Mutating a nanobody against N-acetylglutamate synthase

The target is N-acetylglutamate synthase from Posidoniimonas polymericola.

Target sequence, possibly a single domain: MRETGPVTANRGGPTGDPDGDLPGNKNPTAGKPSTPFSAMLTFHVNEPAHLDAFIALNEAWITEYFELEEGDRRLAADPGAIARSGGVVISAIEDGEVVGVGAVVPLEDGVCDFIRFAVDPSRRSQGIGRQIINLAIEHARAMGGKQLTLYTNTKLEAAQSLYKSLGFVVTHRGPHHEYRRPDLVMSLDL

Starting nanobody, numbered sequentially along the chain: QVQLQESGGGLVQPGGSLRLSCAASGRIFRRSDMSWFRQAPGKEREFVAVADGLFGKTFYADSVQGRFTVSRDDAKNTVYLQMNSLKPEDTAVYYCAISRSFDRFSAFYYWGQGTQVTVSS

Backbone model:
Amino acid sequence: MRETGPVTANRGGPTGDPDGDLPGNKNPTAGKPSTPFSAMLTFHVNEPAHLDAFIALNEAWITEYFELEEGDRRLAADPGAIARSGGVVISAIEDGEVVGVGAVVPLEDGVCDFIRFAVDPSRRSQGIGRQIINLAIEHARAMGGKQLTLYTNTKLEAAQSLYKSLGFVVTHRGPHHEYRRPDLVMSLDL
Amino acid sequence: QVQLQESGGGLVQPGGSLRLSCAASGRIFRRSDMSWFRQAPGKEREFVAVADGLFGKTFYADSVQGRFTVSRDDAKNTVYLQMNSLKPEDTAVYYCAISRSFDRFSAFYYWGQGTQVTVSS
């Protein structure tokens, strides 16, 4: 079963209309040098072509700080299952490359999980992560979610600061055990 | 709080079969993974099988593929492991585990107490 019709930011962009300098839509300012198009971020939902990058971006930071676990391998073997189960995979594209990703999975009782959030390290501090999380919040609400939760680790300080700035609060500290890497649960009421 | 109770372990001859079960009490999400792990003496705990809550699929370690079958009954919050064609190398304490979802920290498990499986002639 294949997911189709992903939402793309191409239709609306993150902040509204493009400058109007689309190819073929020229004002007659002949003789002036054209300003080159700046690369633009576009956002996509459940785009199968972005799933390899979705896995790769997440595995990069996991292996930097932790080790891959069986759940990571199961997801890598079938990343399209998120969309098939009613979830969304969000991807941010810049210069033809996937530079940020995140996913929302609906559970039961109005709970949605925000998972597999990663931004290309060379593109951090450019607001990509905030935009991905804001889209995740919108999708969680559209799924009928009452709460959006995430698991994180206190070692990931920049991510925690971002979550707090968006209204997430700590709701639980998980016990340490041999094969776990999270030590923090944060939640946002929707 | 989730509590897990395994049962069905014991002594069996090579080639024999056992069926393990693990009942969970407390609240769990239906999209939680219900997994089996095992730990042989002197070895690290290793993955055996999972009945995946998010994707609706089952996955197995290579060493048990084709011999073990995991299943779940969500109405009873119970996971089962049917073990066939048992070998001495399957001897271990078997643990059930429940995790919440597929995130990068899916190591947030609730663990059972374990049940001993011994395969010897």
């Amino acid at each position: 079963m294949r997911e189709t019709g992903p939402v793309t930011a191409n239709r609306g962009g993150p902040t509204g209309d493009p400058d109007g300098d689309l190819p073929g839509n020229k004002n007659p300012t002949a003789g002036k040098p054209s300003t080159p198009f700046s690369a633009m971020l576009t956002f996509h939902v459940n785009e199968p072509a972005h799933l390899d990058a979705f896995i790769a971006l997440n595995e990069a930071w996991i292996t930097e700080y932790f080790e891959l676990e069986e759940g990571d391998r199961r997801l890598a073997a079938d990343p399209g299952a998120i969309a098939r189960s009613g979830g969304v995979v969000i991807s941010a594209i810049e210069d033809g490359e996937v530079v940020g990703v995140g996913a929302v999975v609906p559970l039961e009782d109005g709970v949605c999980d925000f998972i597999r959030f990663a931004v290309d390290p060379s593109r951090r501090s450019q607001g990509i992560g905030r935009q991905i999380i804001n889209l995740a919040i919108e999708h969680a609400r559209a799924m009928g979610g009452k709460q959006l939760t995430l698991y994180t680790n206190t070692k990931l300080e920049a991510a925690q600061s971002l979550y707090k700035s968006l209204g997430f609060v700590v709701t639980h500290r998980g016990p340490h055990h041999e094969y776990r890497r999270p030590d923090l649960v944060m939640s946002l009421d929707l | 709080q989730v509590q897990l109770q395994e049962s069905g372990g014991g002594l069996v001859q090579p080639g024999g079969s056992l069926r393990l079960s693990c009942a969970a009490s407390g609240r769990i999400f239906r999209r939680s993974d219900m997994s089996w792990f095992r730990q042989a003496p002197g070895k690290e705990r290793e993955f055996v099988a999972v009945a995946d809550g998010l994707f609706g699929k089952t996955f197995y370690a290579d060493s048990v593929q084709g011999r073990f079958t995991v299943s779940r009954d969500d109405a009873k919050n119970t996971v089962y492991l049917q073990m066939n064609s048992l070998k001495p190398e399957d001897t271990a304490v078997y643990y059930c585990a429940i995790s919440r979802s597929f995130d990068r920290f899916s190591a947030f498990y609730y663990w059972g107490q374990g049940t001993q499986v011994t395969v010897s002639s």

Every structure and binding effect described here is a computational prediction, and nothing has been measured.

The first variant combines F29Y in CDR1 with R104G in CDR3. Neither original residue has contacts we can assign, because the starting nanobody cannot be placed reliably. The pair ranks better and becomes the working design. Y29 rests against target L107 and V111, and G104 makes a backbone hydrogen bond to target R181. Removing an arginine near another arginine may ease repulsion, but the two mutations cannot be credited separately.

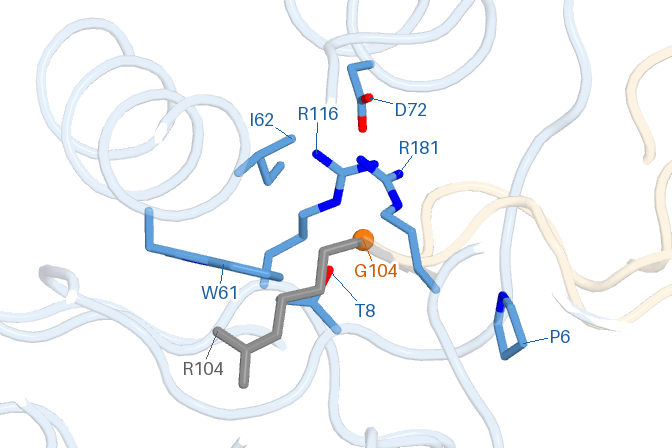
R104G near target W61, R116 and R181, with the old side chain in gray, the new residue in orange and target residues in blue. The close-ups each come from a single predicted structure, whose polar contacts are dashed; a bond that most other predictions lack is treated as absent in the text.

S101E puts an acid in CDR3, replacing a serine with no consistent partner on the target. It scores below the working design. The model no longer settles on a pose, and the contacts offer no explanation.

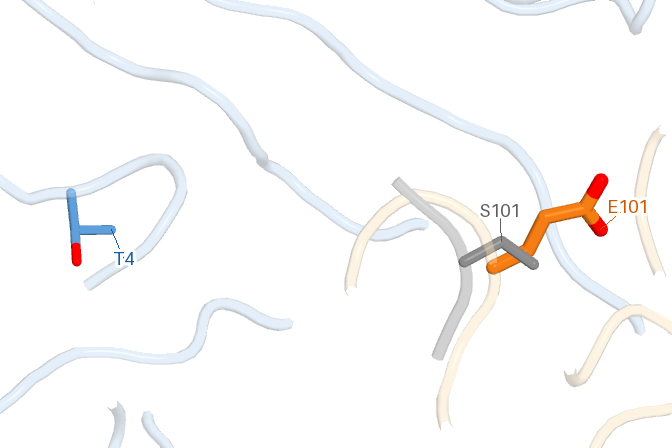
S101E, shown with target T4.

In CDR2, V50M lengthens a valine that only grazes target R74. This variant ranks far worse, with no dependable placement. Methionine may need more room than the position offers, whether against the target or within the nanobody.

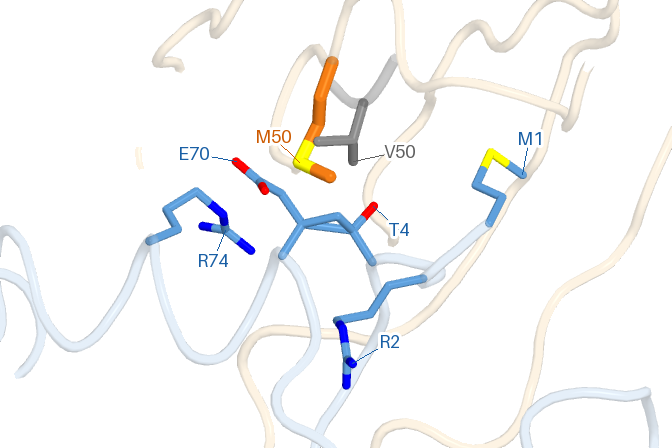
V50M with target E70 and R74.

F105Y adds a hydroxyl to a CDR3 ring surrounded by target residues, among them W61, F66, Y151, L156, R181 and P182. The ranking hardly changes, and the working design keeps phenylalanine. The pose does move: Y105 lies against target R2 and G71, while binder R100 and F102 lose some contacts. The hydroxyl may suit the largely hydrophobic pocket poorly, with the alternative arrangement making up the difference.

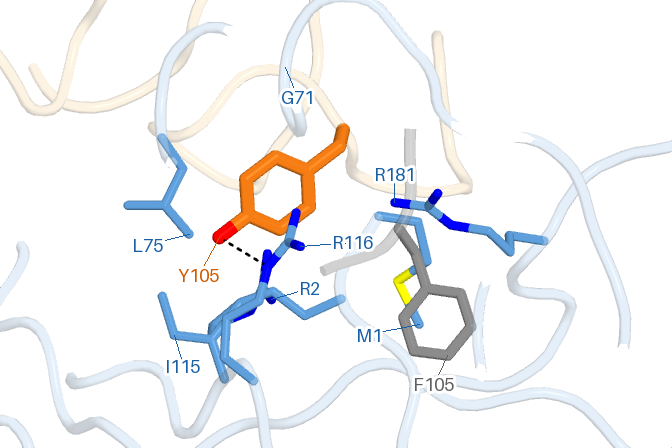
F105Y with target R2, G71 and R181, the old binder laid onto the new pose.

R100V replaces a CDR3 arginine that forms a salt bridge with target D113, hydrogen bonds to target T149 and Y151, and leans on target L107. The result is far below the working design, and the pose becomes uncertain. Valine can supply neither the charge nor the side-chain hydrogen bonds, which probably accounts for the drop.

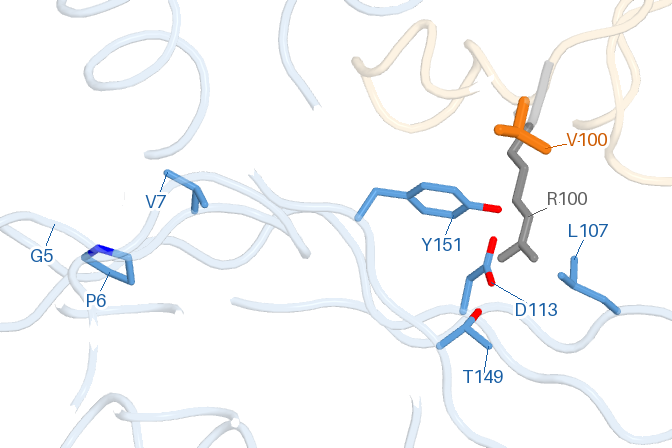
R100V with target L107, D113, T149 and Y151.

D33R reverses the charge of a CDR1 aspartate that is paired with target R74. It ranks far worse. No convincing complex emerges, and the likely reason is that an attraction has been exchanged for two positive charges facing each other.

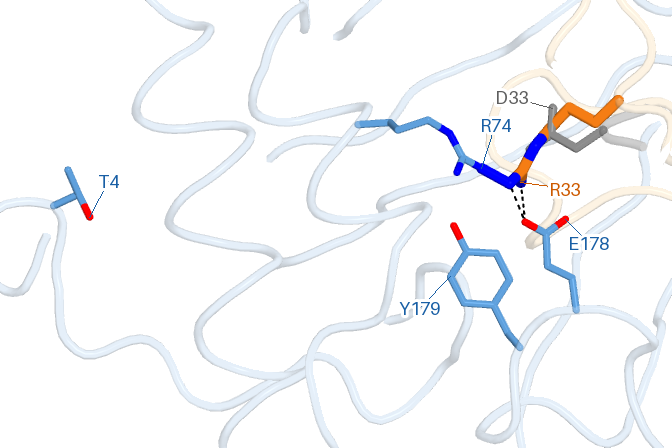
D33R with target R74, E178 and Y179.

Binder F108, in CDR3, sits against target Y151, H172 and P182, and F108L makes it smaller and aliphatic. Leucine scores below phenylalanine and leaves the nanobody without a clear position. Hydrophobicity alone seems insufficient here, perhaps because a flat ring fits better against tyrosine and proline.

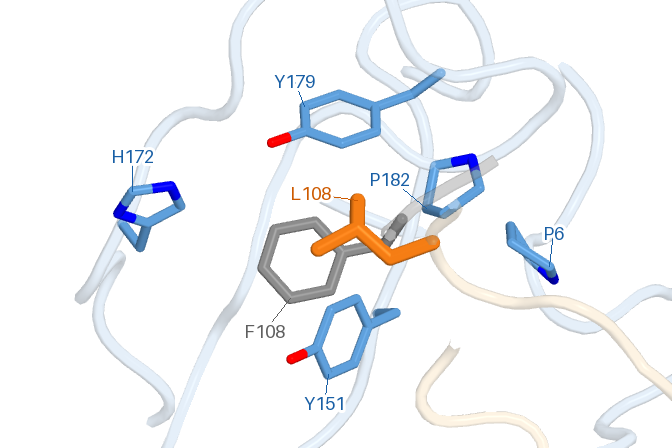
F108L with target Y151, H172, Y179 and P182.

R31S shortens a CDR1 arginine that hydrogen bonds to the target backbone at S85 and P106 and lies along target L107. The variant ranks worse, and its docking is unresolved. Serine can donate a hydrogen bond, but it is probably too short to reach those backbone carbonyls.

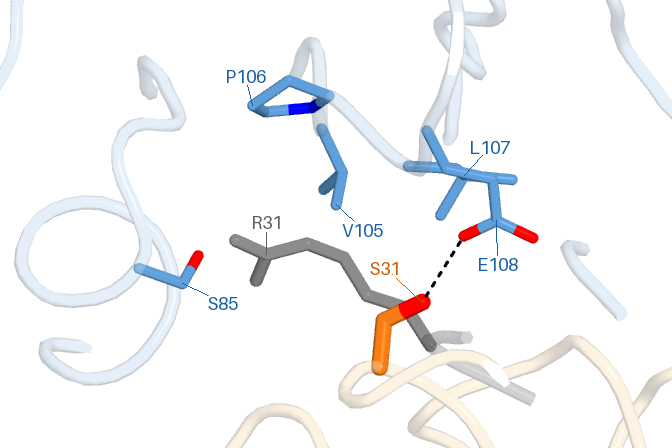
R31S with target S85, P106 and L107.

F59V removes a CDR2 ring that lies against target R74. This scores below the working design and gives no reliable pose. An aromatic face is a good partner for arginine, through both broad contact and cation–π attraction, and valine presumably offers too little in its place.

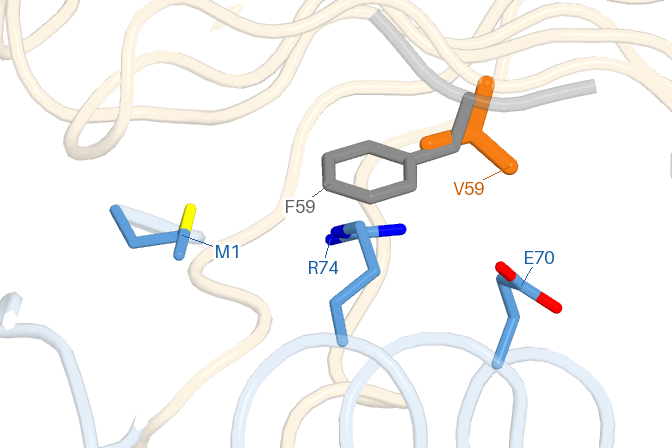
F59V with target E70 and R74.

R100S puts a small polar residue in place of the arginine that engages target D113, T149 and Y151. It ranks far worse, and the model cannot place it with confidence. With serine faring as poorly as valine, the position appears to need arginine's reach, its charge, or both.

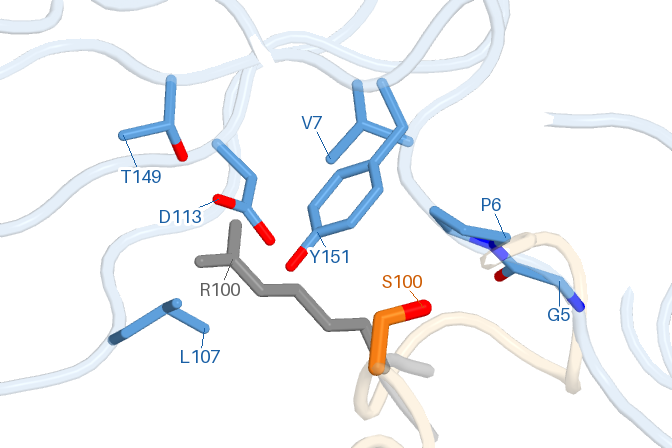
R100S with target D113, T149 and Y151, the variant laid onto the earlier design's pose.

F59L exchanges the ring beside target R74 for leucine, which retains much of its hydrophobic bulk. The variant falls far below the working design, with an undetermined pose. Both aliphatic replacements lose ground, which suggests that the ring itself matters. The contacts do not say why leucine costs more than valine.

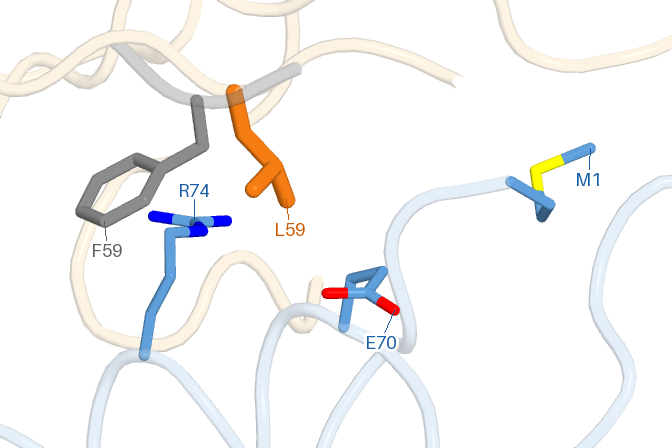
F59L with target E70 and R74.

R31Y and Y109L come together. The CDR1 arginine reaches the target backbone at S85 and P106, while the CDR3 tyrosine just brushes target Y179. The combination ranks worse and has no well-defined placement. Losing the arginine's hydrogen bonds would fit the R31S result, though Y109L may contribute too.

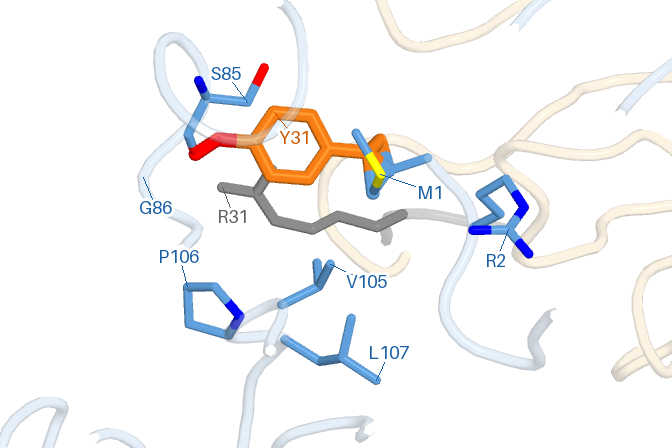
R31Y with target S85, P106 and L107.

R31K offers an amine in place of the guanidinium that bonds to the backbone of target S85 and P106. It scores above the working design and is carried forward. Lysine keeps those hydrogen bonds and the packing against target S85 and L107. Elsewhere, binder R30 stops packing against target E108, and binder R100 loses its hydrogen bond to target T149. A long, positively charged donor seems to suit position 31, although these contacts do not explain lysine's advantage.

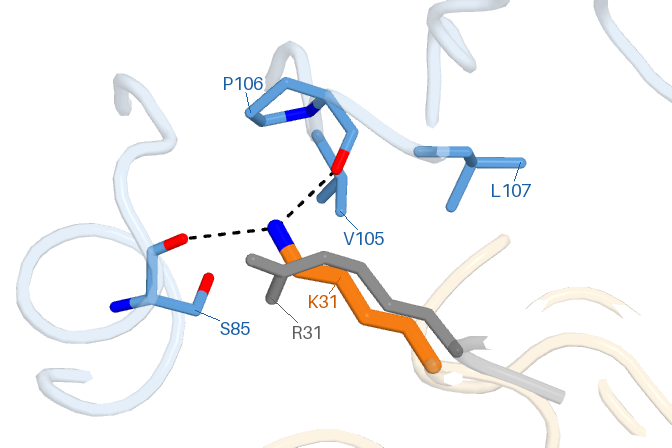
R31K with target S85, V105, P106 and L107.

R27E changes the sign of a CDR1 residue that forms a salt bridge with target D109. The ranking is far worse, and no trustworthy pose remains. Glutamate would face the acidic target pair E108 and D109, so repulsion plausibly adds to the cost of the missing bridge.

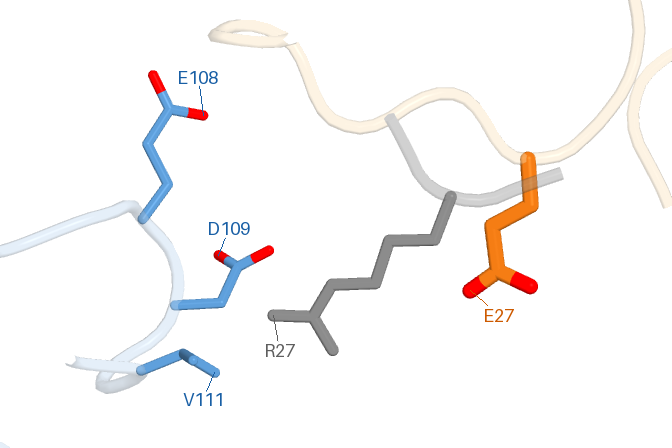
R27E with target E108, D109 and V111.

Pairing S101E with D103N moves a negative charge along CDR3. In the working design S101 has no persistent contact, and D103 lies against target I115. This variant ranks worse. In a shifted pose, E101 still finds no partner and N103 only skims target R116. Binder Y109 takes over from F108 against target Y151, among other rearrangements. Both variants containing S101E rank worse, but the effect of D103N is not isolated.

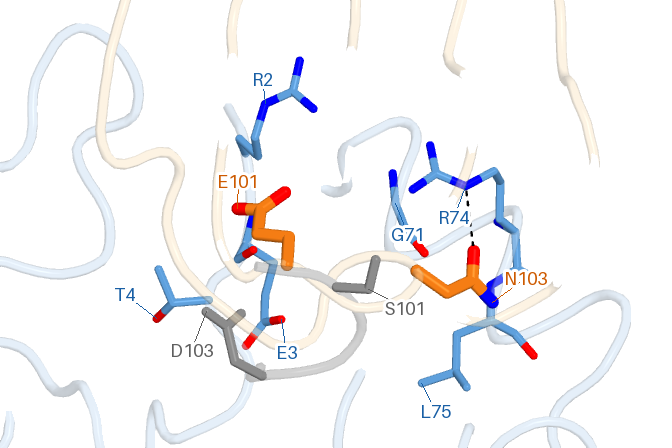
D103N and S101E with target G71, R74 and L75, the old binder laid onto the new pose.

F55I swaps a CDR2 phenylalanine that touches target A81 for a smaller, branched side chain. It scores far above the working design and takes its place. The pose shifts, and I55 settles against target R74. Binder R30 trades its salt bridge with target E108 for a backbone hydrogen bond, and binder R100 loses its packing against target D113 while keeping that salt bridge. Isoleucine may let CDR2 seat better around the target arginine, though the gain could be spread across the adjusted interface.

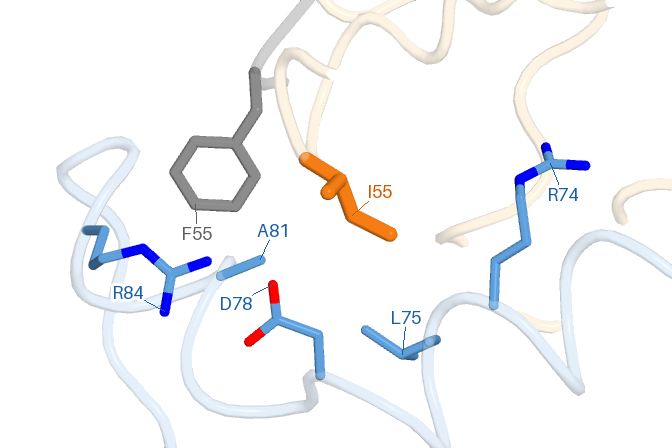
F55I with target R74, L75, D78 and A81.

F102M and F105V remove two rings from CDR3. F102 contacts target V105 and I115 and has a backbone hydrogen bond to target R116, while binder F105 nestles among target W61, F66, R181 and P182. The variant ranks about level with the working design and is not adopted. M102 now meets target L107 and D113, and the new valine meets target D72 and R181. Binder L54 leaves target A81, and binder S101 loses the hydrogen bonds it has by now formed with target R74 and R116. The new packing may offset these losses.

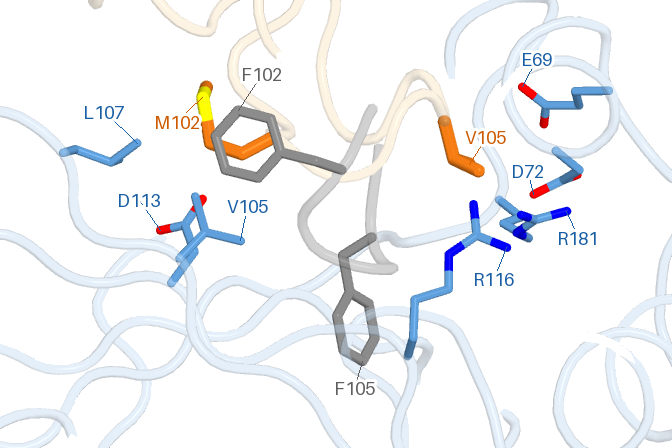
F105V and F102M with target D72, L107, D113 and R181, the old binder laid onto the new pose.

Y29D introduces an acid where the CDR1 tyrosine covers target L107, E108 and V111. It scores about the same, so tyrosine stays. D29 still touches target L107 and E108 and gains a hydrogen bond to the latter's backbone, but sits close to its negative charge. Binder R27 gains packing against target D109, while binder R30 and K31 lose hydrogen bonds to target E108 and S85, respectively. The gains and costs probably cancel.

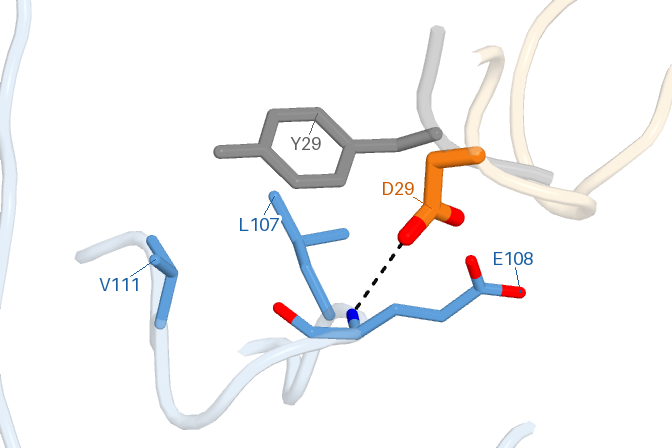
Y29D with target L107, E108 and V111.

The best design overall carries F29Y, R31K, F55I and R104G. It ranks far better than the start, and its predicted interface is moderately confident.

Its sequence is: QVQLQESGGGLVQPGGSLRLSCAASGRIYRKSDMSWFRQAPGKEREFVAVADGLIGKTFYADSVQGRFTVSRDDAKNTVYLQMNSLKPEDTAVYYCAISRSFDGFSAFYYWGQGTQVTVSS

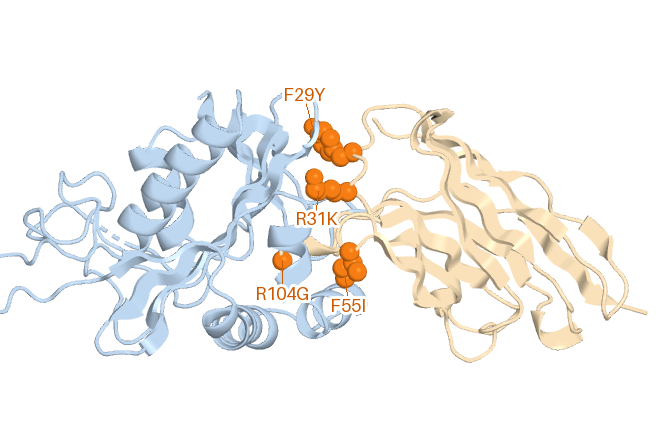
The whole final complex, with the target in pale blue, the binder in pale orange and the side chains that differ from the start as orange spheres.

The predictions favor a binder that surrounds target R74 with acids and nonpolar surface. Binder D33 and D52 supply the salt bridges, and V50, I55 and F59 supply the packing. Each position has its own preference in shape: valine over methionine at 50, isoleucine over phenylalanine at 55, and an aromatic ring over valine or leucine at 59.

In CDR3, they favor arginine at 100 to reach target D113 and Y151, and a ring at 108 against target Y151 and Y179. Glycine at 104 lies beside target R181, although its benefit is seen only together with F29Y. In CDR1, position 31 calls for a long, positive donor to the target backbone at S85 and P106, preferably lysine. Arginine is preferred to glutamate at binder position 27, even though its bridge to target D109 is absent from the final model.

Binder positions 29, 102 and 105 are more forgiving, accepting the replacements tried by rearranging their contacts. For predicted binding, the changes to avoid are reversing the charge at 27 or 33, putting short side chains at 31 or 100, lengthening 50 to methionine, removing the rings at 59 or 108, and placing glutamate at 101.